The starting design was an antibody Fv modeled against a GIY-YIG nuclease family protein from Eggerthellaceae. It sat along a target helix, with heavy CDR-H2 covering a hydrophobic patch and reaching a neighboring strand, CDR-H3 resting on the same helix, and light CDR-L1 and CDR-L3 meeting its C-terminal end.

Target: MQTDRRKELRDAYKSRRPDMGVVELRCTATGQHFLGITRDAAKELNSLRAKLNGGGHPNRPLQQLWSEHGENGFDFHVADTLEYENPEDVSADDLQALRDLLLAEDPEACKIWK

Starting design: VH: QVQLVQSGAEVKKPGASVKVSCKAFGYTFTDYIIHWVRQAPGQGLEWVGWIYPLINFTRYAQKFQGRVTMTRDTSISTAYMELSRLRSDDTAVYYCARSLGPTPELGLDYWGQGTMVTVSS VL: DIQMTQSPSSVSASVGDRVTIACQASQSVKNRLNWYQQRPGKAPQLLIYKASSLASGVPSRFSGSGSGTDFTLTINSLQPEDFATYYCQQAKDKRSTFGGGTKLEIK

A model of the two together, with the target as the first chain:
């Protein structure tokens, strides 16, 4: 019934294997791009879109660029991921190391958060 | 002092696999990227790929994608390169080399002694 | 992949000469270009990184220049130990490619 369906959806969500890694937002008009770590890339991209549309993102340069060019002026994607057997084996430091590796390739790239 | 020490020479038949090891000394193994570079007899250098041991993150040259696997064991500061479905043109000296800094673009400042892999029928 | 063309493939020179070796990329690699020296039977040794930065312990007679697609290694006042093969390497975009090499021989 409805209760059984809600449990099935919760169980499927808990057992899914989200992409852990780095997401990128790139302004297509200027080429400016921003990298951020995540344990769930799909949720992070959705959350970023909502926060930036709402005007409340603390990264002022990113928020200003978003307000000027709009959501359609950005490309959102998963830049890279870490493979894992157990989600707890991937630490925040591991994700930061991956982000820092990607940032080193382009010194003009910025962090999404701070 | 920084040193990379590789496993000994290998002779293989076509179709086999080879796994070369590279043990690191004198630095924090997980902080530096390890590249693998090969050189066929009388030929130039050819990049195979690299591994970032801290996060077990790899990149391979397109030519080797699907045939090469790079791994490491951080408890013994050792990187590995495994090349499968060997053919005669895989005959080469295989080097491991450490990046100068924590990124792959800064050049390879320390090299292993090389491992000769010979593939012959 | 970014292709690296190195020229000349060989050069003959005398001790004391000035030699230049060129490396050309199929697309911009910015400053992510490194130079190596390899003596016969030995592993390569890093000479130059980031196009122009001299690696530790490398004599000042070696210098690198260029950016984008065109790069040059210059050796001033060749010494006997400089007769070796030289390679460029691009390291842009998390991948790498070596040039074909330039063999520097004694005249």
């Amino acid at each position: 019934m409805q209760t059984d369906r809600r449990k099935e959806l919760r169980d499927a969500y808990k057992s899914r294997r989200p992409d852990m890694g780095v997401v990128e937002l790139r302004c297509t008009a200027t080429g400016q791009h921003f990298l951020g770590i995540t344990r769930d890339a799909a949720k992070e991209l959705n959350s970023l879109r909502a926060k930036l549309n709402g005007g409340g993102h603390p990264n002022r340069p990113l928020q200003q660029l978003w307000s000027e060019h709009g959501e359609n002026g950005f490309d959102f994607h998963v830049a890279d991921t870490l493979e894992y057997e157990n989600p707890e084996d991937v630490s925040a430091d591991d994700l930061q190391a991956l982000r820092d590796l990607l940032l080193a390739e382009d010194p003009e790239a910025c962090k999404i958060w701070k | 002092q920084v040193q990379l020490v590789q496993s000994g020479a290998e002779v293989k038949k076509p179709g086999a696999s080879v796994k070369v090891s590279c043990k690191a000394f004198g630095y924090t193994f997980t902080d530096y990227i390890i590249h693998w570079v090969r050189q066929a007899p009388g030929q130039g250098l050819e990049w195979v790929g690299w591994i970032y041991p801290l996060i077990n993150f790899t990149r391979y040259a397109q030519k080797f994608q699907g045939r090469v696997t790079m791994t490491r064991d951080t408890s013994i500061s050792t990187a590995y390169m495994e090349l499968s479905r060997l053919r005669s043109d895989d005959t080469a000296v295989y080097y491991c080399a450490r990046s100068l800094g924590p990124t792959p673009e800064l050049g390879l400042d320390y090299w292993g002694q090389g491992t000769m892999v010979t593939v012959s029928s | 992949d970014i292709q690296m063309t190195q020229s000349p493939s060989s050069v003959s020179a005398s001790v004391g000469d000035r030699v230049t070796i060129a490396c050309q990329a199929s697309q911009s690699v910015k400053n992510r270009l490194n130079w190596y020296q390899q003596r016969p039977g030995k592993a390569p040794q890093l000479l130059i990184y980031k196009a122009s930065s001299l690696a530790s312990g490398v004599p000042s007679r070696f210098s690198g220049s260029g950016s984008g697609t065109d790069f040059t290694l210059t050796i001033n006042s060749l010494q006997p130990e400089d007769f070796a093969t030289y390679y460029c390497q691009q390291a842009k975009d998390k991948r790498s490619t070596f040039g074909g090499g330039t063999k520097l021989e004694i005249k």

All structures and binding effects here were computed, and none was checked by experiment. Numbering runs sequentially along each chain rather than following an antibody scheme.

Heavy I55 lay against target L82, D94, A97 and L98, and heavy F57 against target D80, L98 and L101. Heavy W50 and P104 also leaned on target L101, while heavy R59 formed a salt bridge with target D80. Target E105 made hydrogen bonds with light R32 and K94 and a salt bridge with the latter, but also had the negative charge of light D93 nearby. Each mutant was built on, and compared with, the best design so far, called the baseline.

Heavy Y52R was a predicted loss. The tyrosine had only grazed target A97 and L101, but with arginine the complex could not be placed reliably. A charge beside those nonpolar side chains may have been hard to accommodate. The starting design remained the baseline.

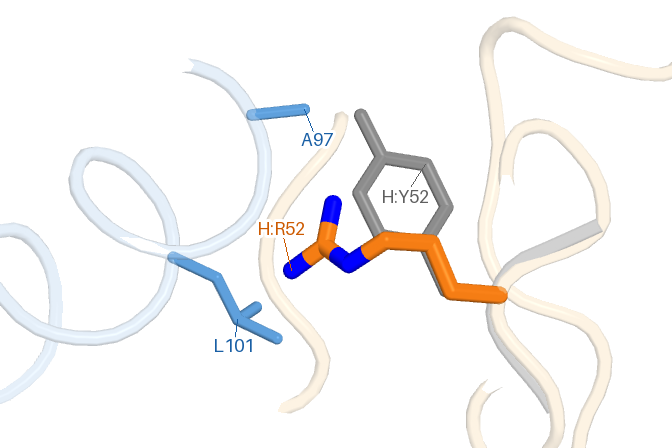
Heavy Y52R is laid onto the baseline pose near target A97 and L101, with the old side chain gray, the new one orange and target residues blue. Each close-up shows one of several predicted models, with close polar atoms joined by dashes; the text goes by what most predictions agree on, which may be fewer bonds.

Heavy I55M was also expected to hurt. Isoleucine had nestled among target L82, D94, A97 and L98, whereas the mutant had no dependable binding pose. Methionine is hydrophobic too, so the site probably favored the compact, branched shape over a longer, more flexible one.

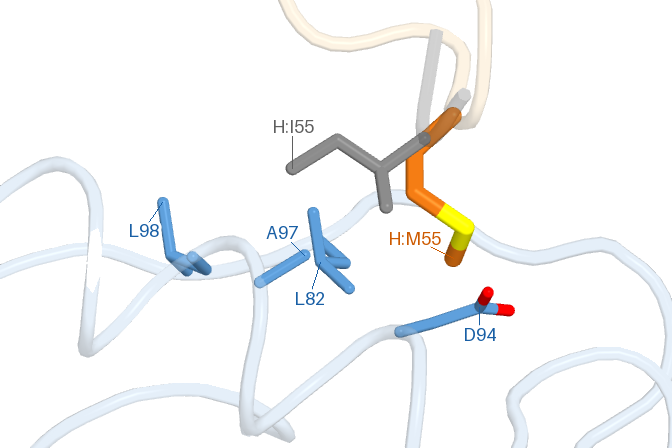
Heavy I55M is overlaid on the baseline pose among target L82, D94, A97 and L98.

Light R32W was computed to be roughly neutral and was not kept. Arginine had rested on target E105 and hydrogen-bonded to its backbone. Tryptophan found no lasting contact, and the salt bridge from light K94 to target E105 disappeared as well. Those polar contacts apparently contributed little in this setting.

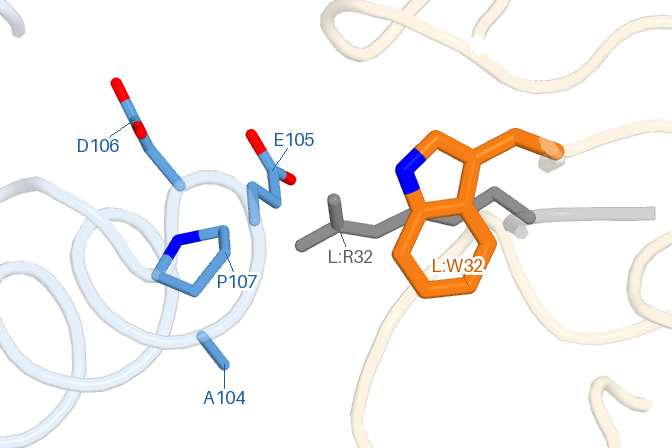
Light R32W is shown with target A104, E105, D106 and P107.

Heavy P104N gave a predicted gain and became the baseline. Proline had lain against target L101, while asparagine made no consistent contact, and light K94 lost its salt bridge to target E105. The contacts did not explain the gain. Removing a proline frees the backbone, so a change in loop shape was one possibility.

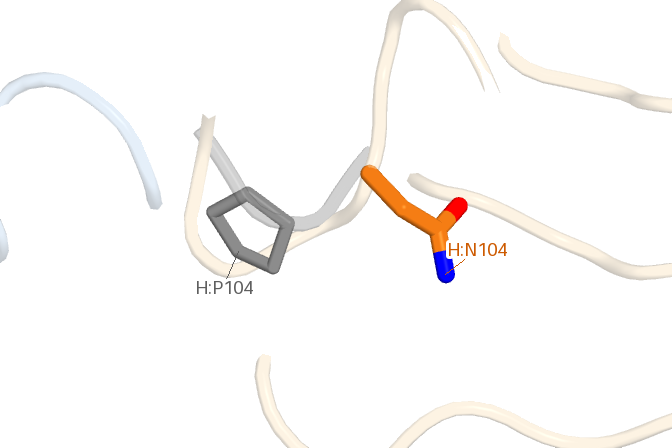
Heavy P104N is shown with the old binder laid onto the new pose and no target residue close enough to draw.

Heavy P102W with light R32V left the prediction about level, so the baseline stood. Tryptophan kept the proline's contacts with target L101 and A104 and added target D100. Valine lost the arginine's faint touch on target A104 and P107. Elsewhere, heavy N104 and light K92 gained hydrogen bonds to target E105. The extra contacts brought no net benefit, though the two replacements could have offset each other.

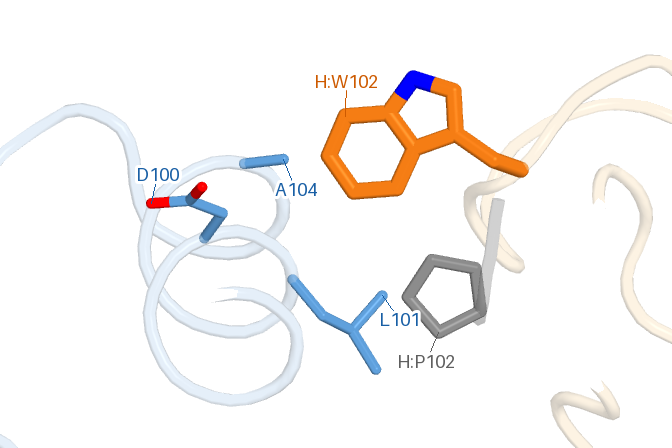
Heavy P102W appears beside target D100, L101 and A104, with the old binder laid onto the new pose.

Heavy Y52W with heavy R59Y was computed to be strongly unfavorable. In the baseline, heavy Y52 sat against target L101, and heavy R59 formed salt bridges with both target D80 and E105. The mutant could not be docked with confidence. Removing the positive charge between two acids and enlarging the ring beside the helix were both plausible causes, and their effects could not be separated.

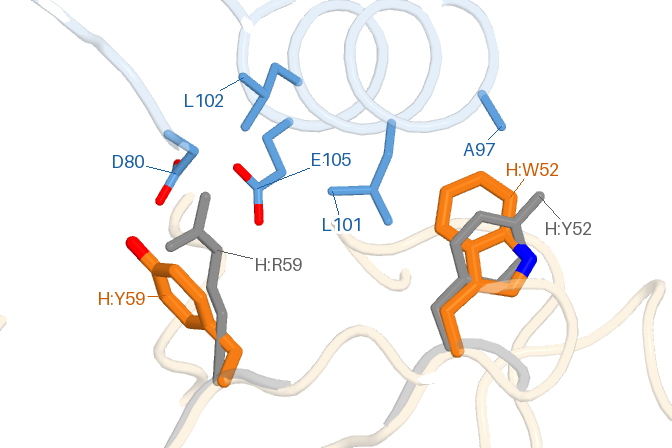
Heavy R59Y and Y52W are overlaid on the baseline pose with target D80, A97, L101, L102 and E105.

Light K30L with light D93G was expected to help, and both were carried forward. Leucine traded the lysine's salt bridge with target E108 for a glancing contact with target P107. Neither aspartate nor glycine at light 93 held a steady contact. Removing an acid from a loop facing an acidic surface may have eased repulsion, but this mutant alone could not assign the credit.

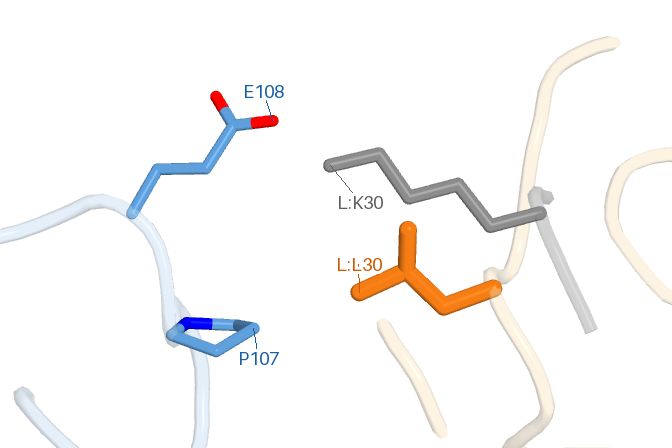
Light K30L is shown next to target P107 and E108.

Heavy W50V with heavy P102N produced a predicted loss. Both original residues had pressed against target L101, but valine no longer reached it and asparagine only brushed it. Light R32 gained contact with target E105, and light K94 gained a hydrogen bond to the backbone of target A79 and a salt bridge with target D80. These evidently did not compensate, which suggested that nonpolar cover over target L101 mattered more.

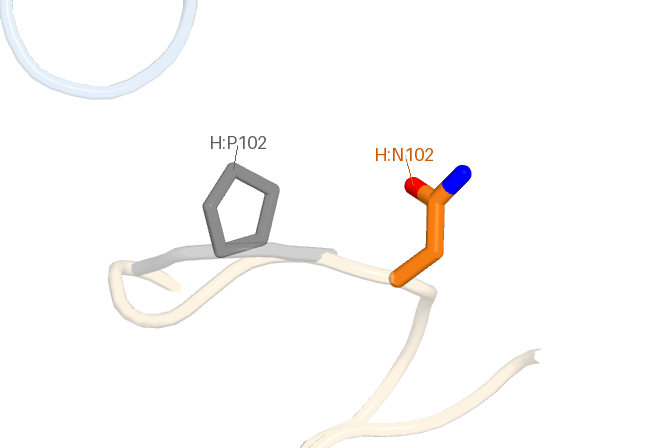
Heavy P102N is shown with the old binder placed on the new pose and no target residue within drawing range.

Light K92L was computed to be favorable and joined the baseline. Lysine had only skimmed target E105, whereas leucine settled against target P107, and light G93 gained a backbone-to-backbone hydrogen bond with target E105. A proline ring offers a nonpolar surface suited to leucine, and that fit may have helped align the neighboring backbone.

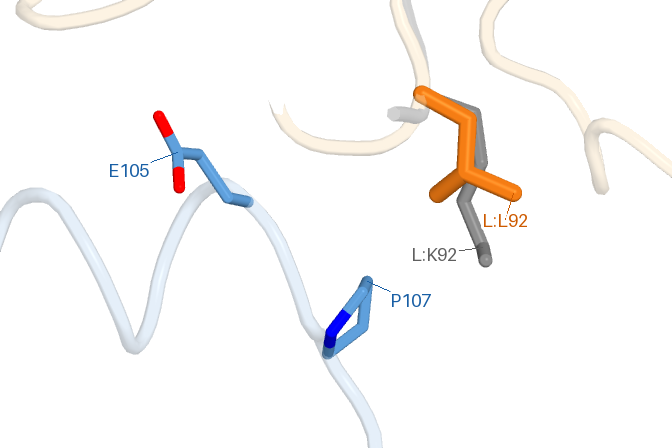
Light K92L is shown with target E105 and P107.

Light R32S was expected to hurt and was dropped. In this baseline the arginine donated a hydrogen bond to the backbone of target A104, and the much shorter serine made no stable contact. Since earlier mutants had lost this arginine without a net penalty, its value seemed to depend on the surrounding loops or on what replaced it.

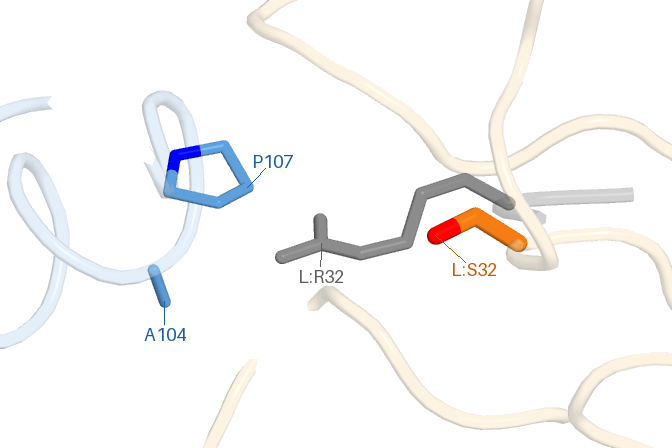
Light R32S is shown near target A104 and P107.

Heavy F57N with light G93N brought a large predicted loss. Phenylalanine had spanned target D80, L82, L98 and L101, while asparagine offered just a hydrogen bond to target D80. At light 93, the backbone hydrogen bond with target E105 gave way to a marginal touch, although light R32 gained contact with target P107. Uncovering the leucine patch was a likely cost, but losing glycine's backbone freedom could also have contributed.

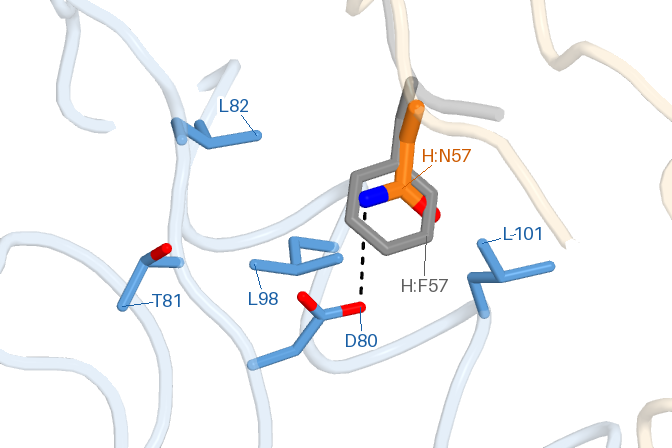
Heavy F57N is shown with target D80, T81, L82, L98 and L101.

Heavy I33L with heavy N104P was a predicted gain and became the baseline. The restored proline lay against target L101 again, where asparagine had held no contact. Leucine lost the isoleucine's slight touch on that residue, and light R32 came to rest on target P107. Renewed packing might have helped, but removing this proline had been favorable earlier. The gain could therefore have reflected the altered light chain, an indirect effect of heavy L33, or both.

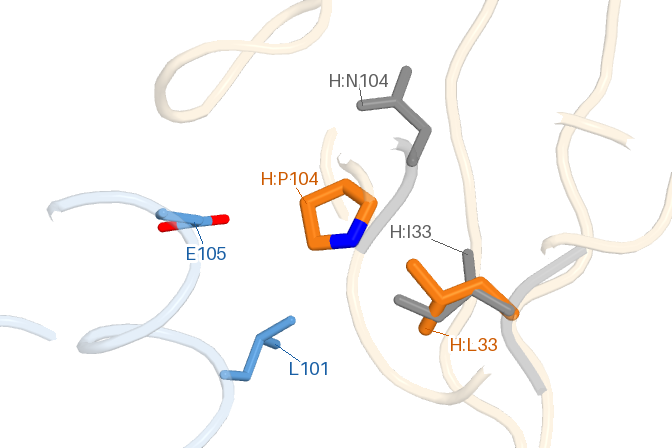
Heavy N104P and I33L are shown with target L101 and E105.

Light L30K made essentially no predicted difference, so leucine stayed. Both side chains lay against target P107, and lysine added packing and a salt bridge with target E108. Exposed salt bridges often barely repay the cost of shedding water. The tie also hinted that light D93G had driven the earlier paired gain, though the background had since changed.

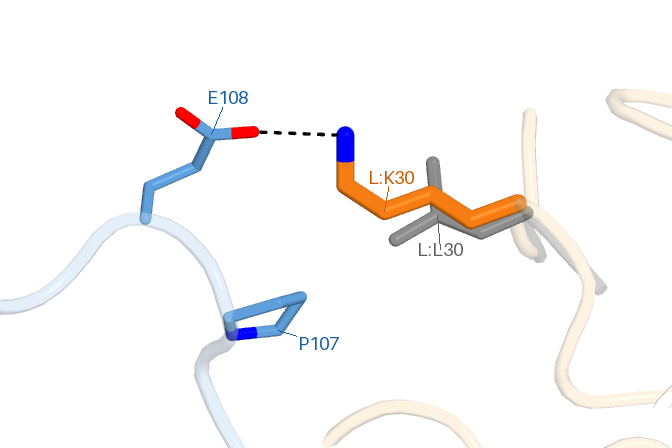
Light L30K is shown beside target P107 and E108.

Heavy I55W was expected to hurt badly. Isoleucine had still been seated among target L82, D94, A97 and L98, and with tryptophan no trustworthy pose emerged. Together with the methionine result, this pointed to a site with little tolerance for longer or bulkier side chains.

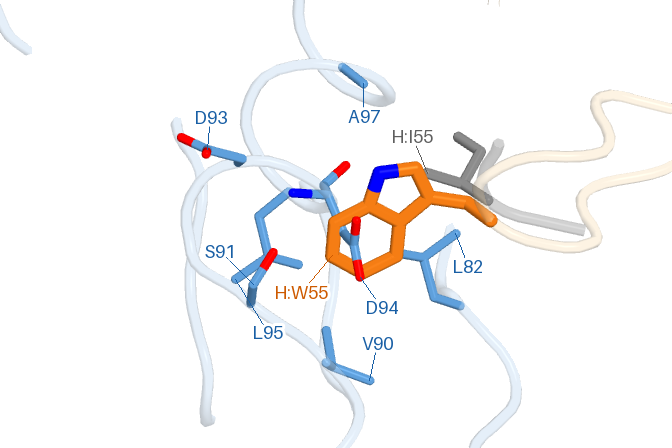
Heavy I55W is overlaid on the baseline pose near target residues including L82, D94, L95 and A97.

The best design overall was the baseline carrying heavy I33L and light K30L, K92L and D93G, with heavy 104 back at its original proline. It showed a large predicted gain over the start, and its interface was modeled with confidence.

Final design: VH: QVQLVQSGAEVKKPGASVKVSCKAFGYTFTDYLIHWVRQAPGQGLEWVGWIYPLINFTRYAQKFQGRVTMTRDTSISTAYMELSRLRSDDTAVYYCARSLGPTPELGLDYWGQGTMVTVSS VL: DIQMTQSPSSVSASVGDRVTIACQASQSVLNRLNWYQQRPGKAPQLLIYKASSLASGVPSRFSGSGSGTDFTLTINSLQPEDFATYYCQQALGKRSTFGGGTKLEIK

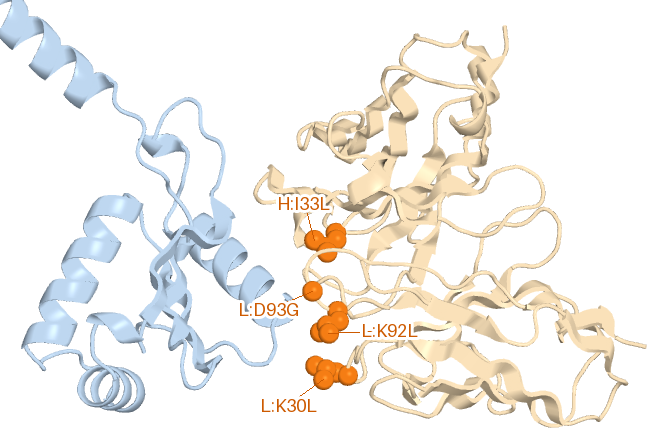
The whole final complex is shown with the target pale blue, the binder pale orange and the side chains that differ from the start as orange spheres.

Against this target, the predictions favored close-fitting nonpolar cover over target L82, L98 and L101. That meant a compact, branched isoleucine at heavy 55 and aromatics at heavy 50 and 57, with heavy Y52 retained and heavy R59 pairing with target D80 and E105. The support for heavy W50, F57 and R59 came only from paired replacements. Heavy T103 and P104 completed the cover over target A104 and L101, although the preference for proline depended on context.

On the light chain, the predictions favored leucine at 92 against target P107, glycine at 93 bonding to the backbone of target E105, and arginine at 32 reaching the backbone of target A104. Light 30 accepted either leucine or lysine. They argued against larger side chains at heavy 55, arginine at heavy 52, serine at light 32 and probably an acid at light 93, and against trading hydrophobic cover on the helix for polar contacts.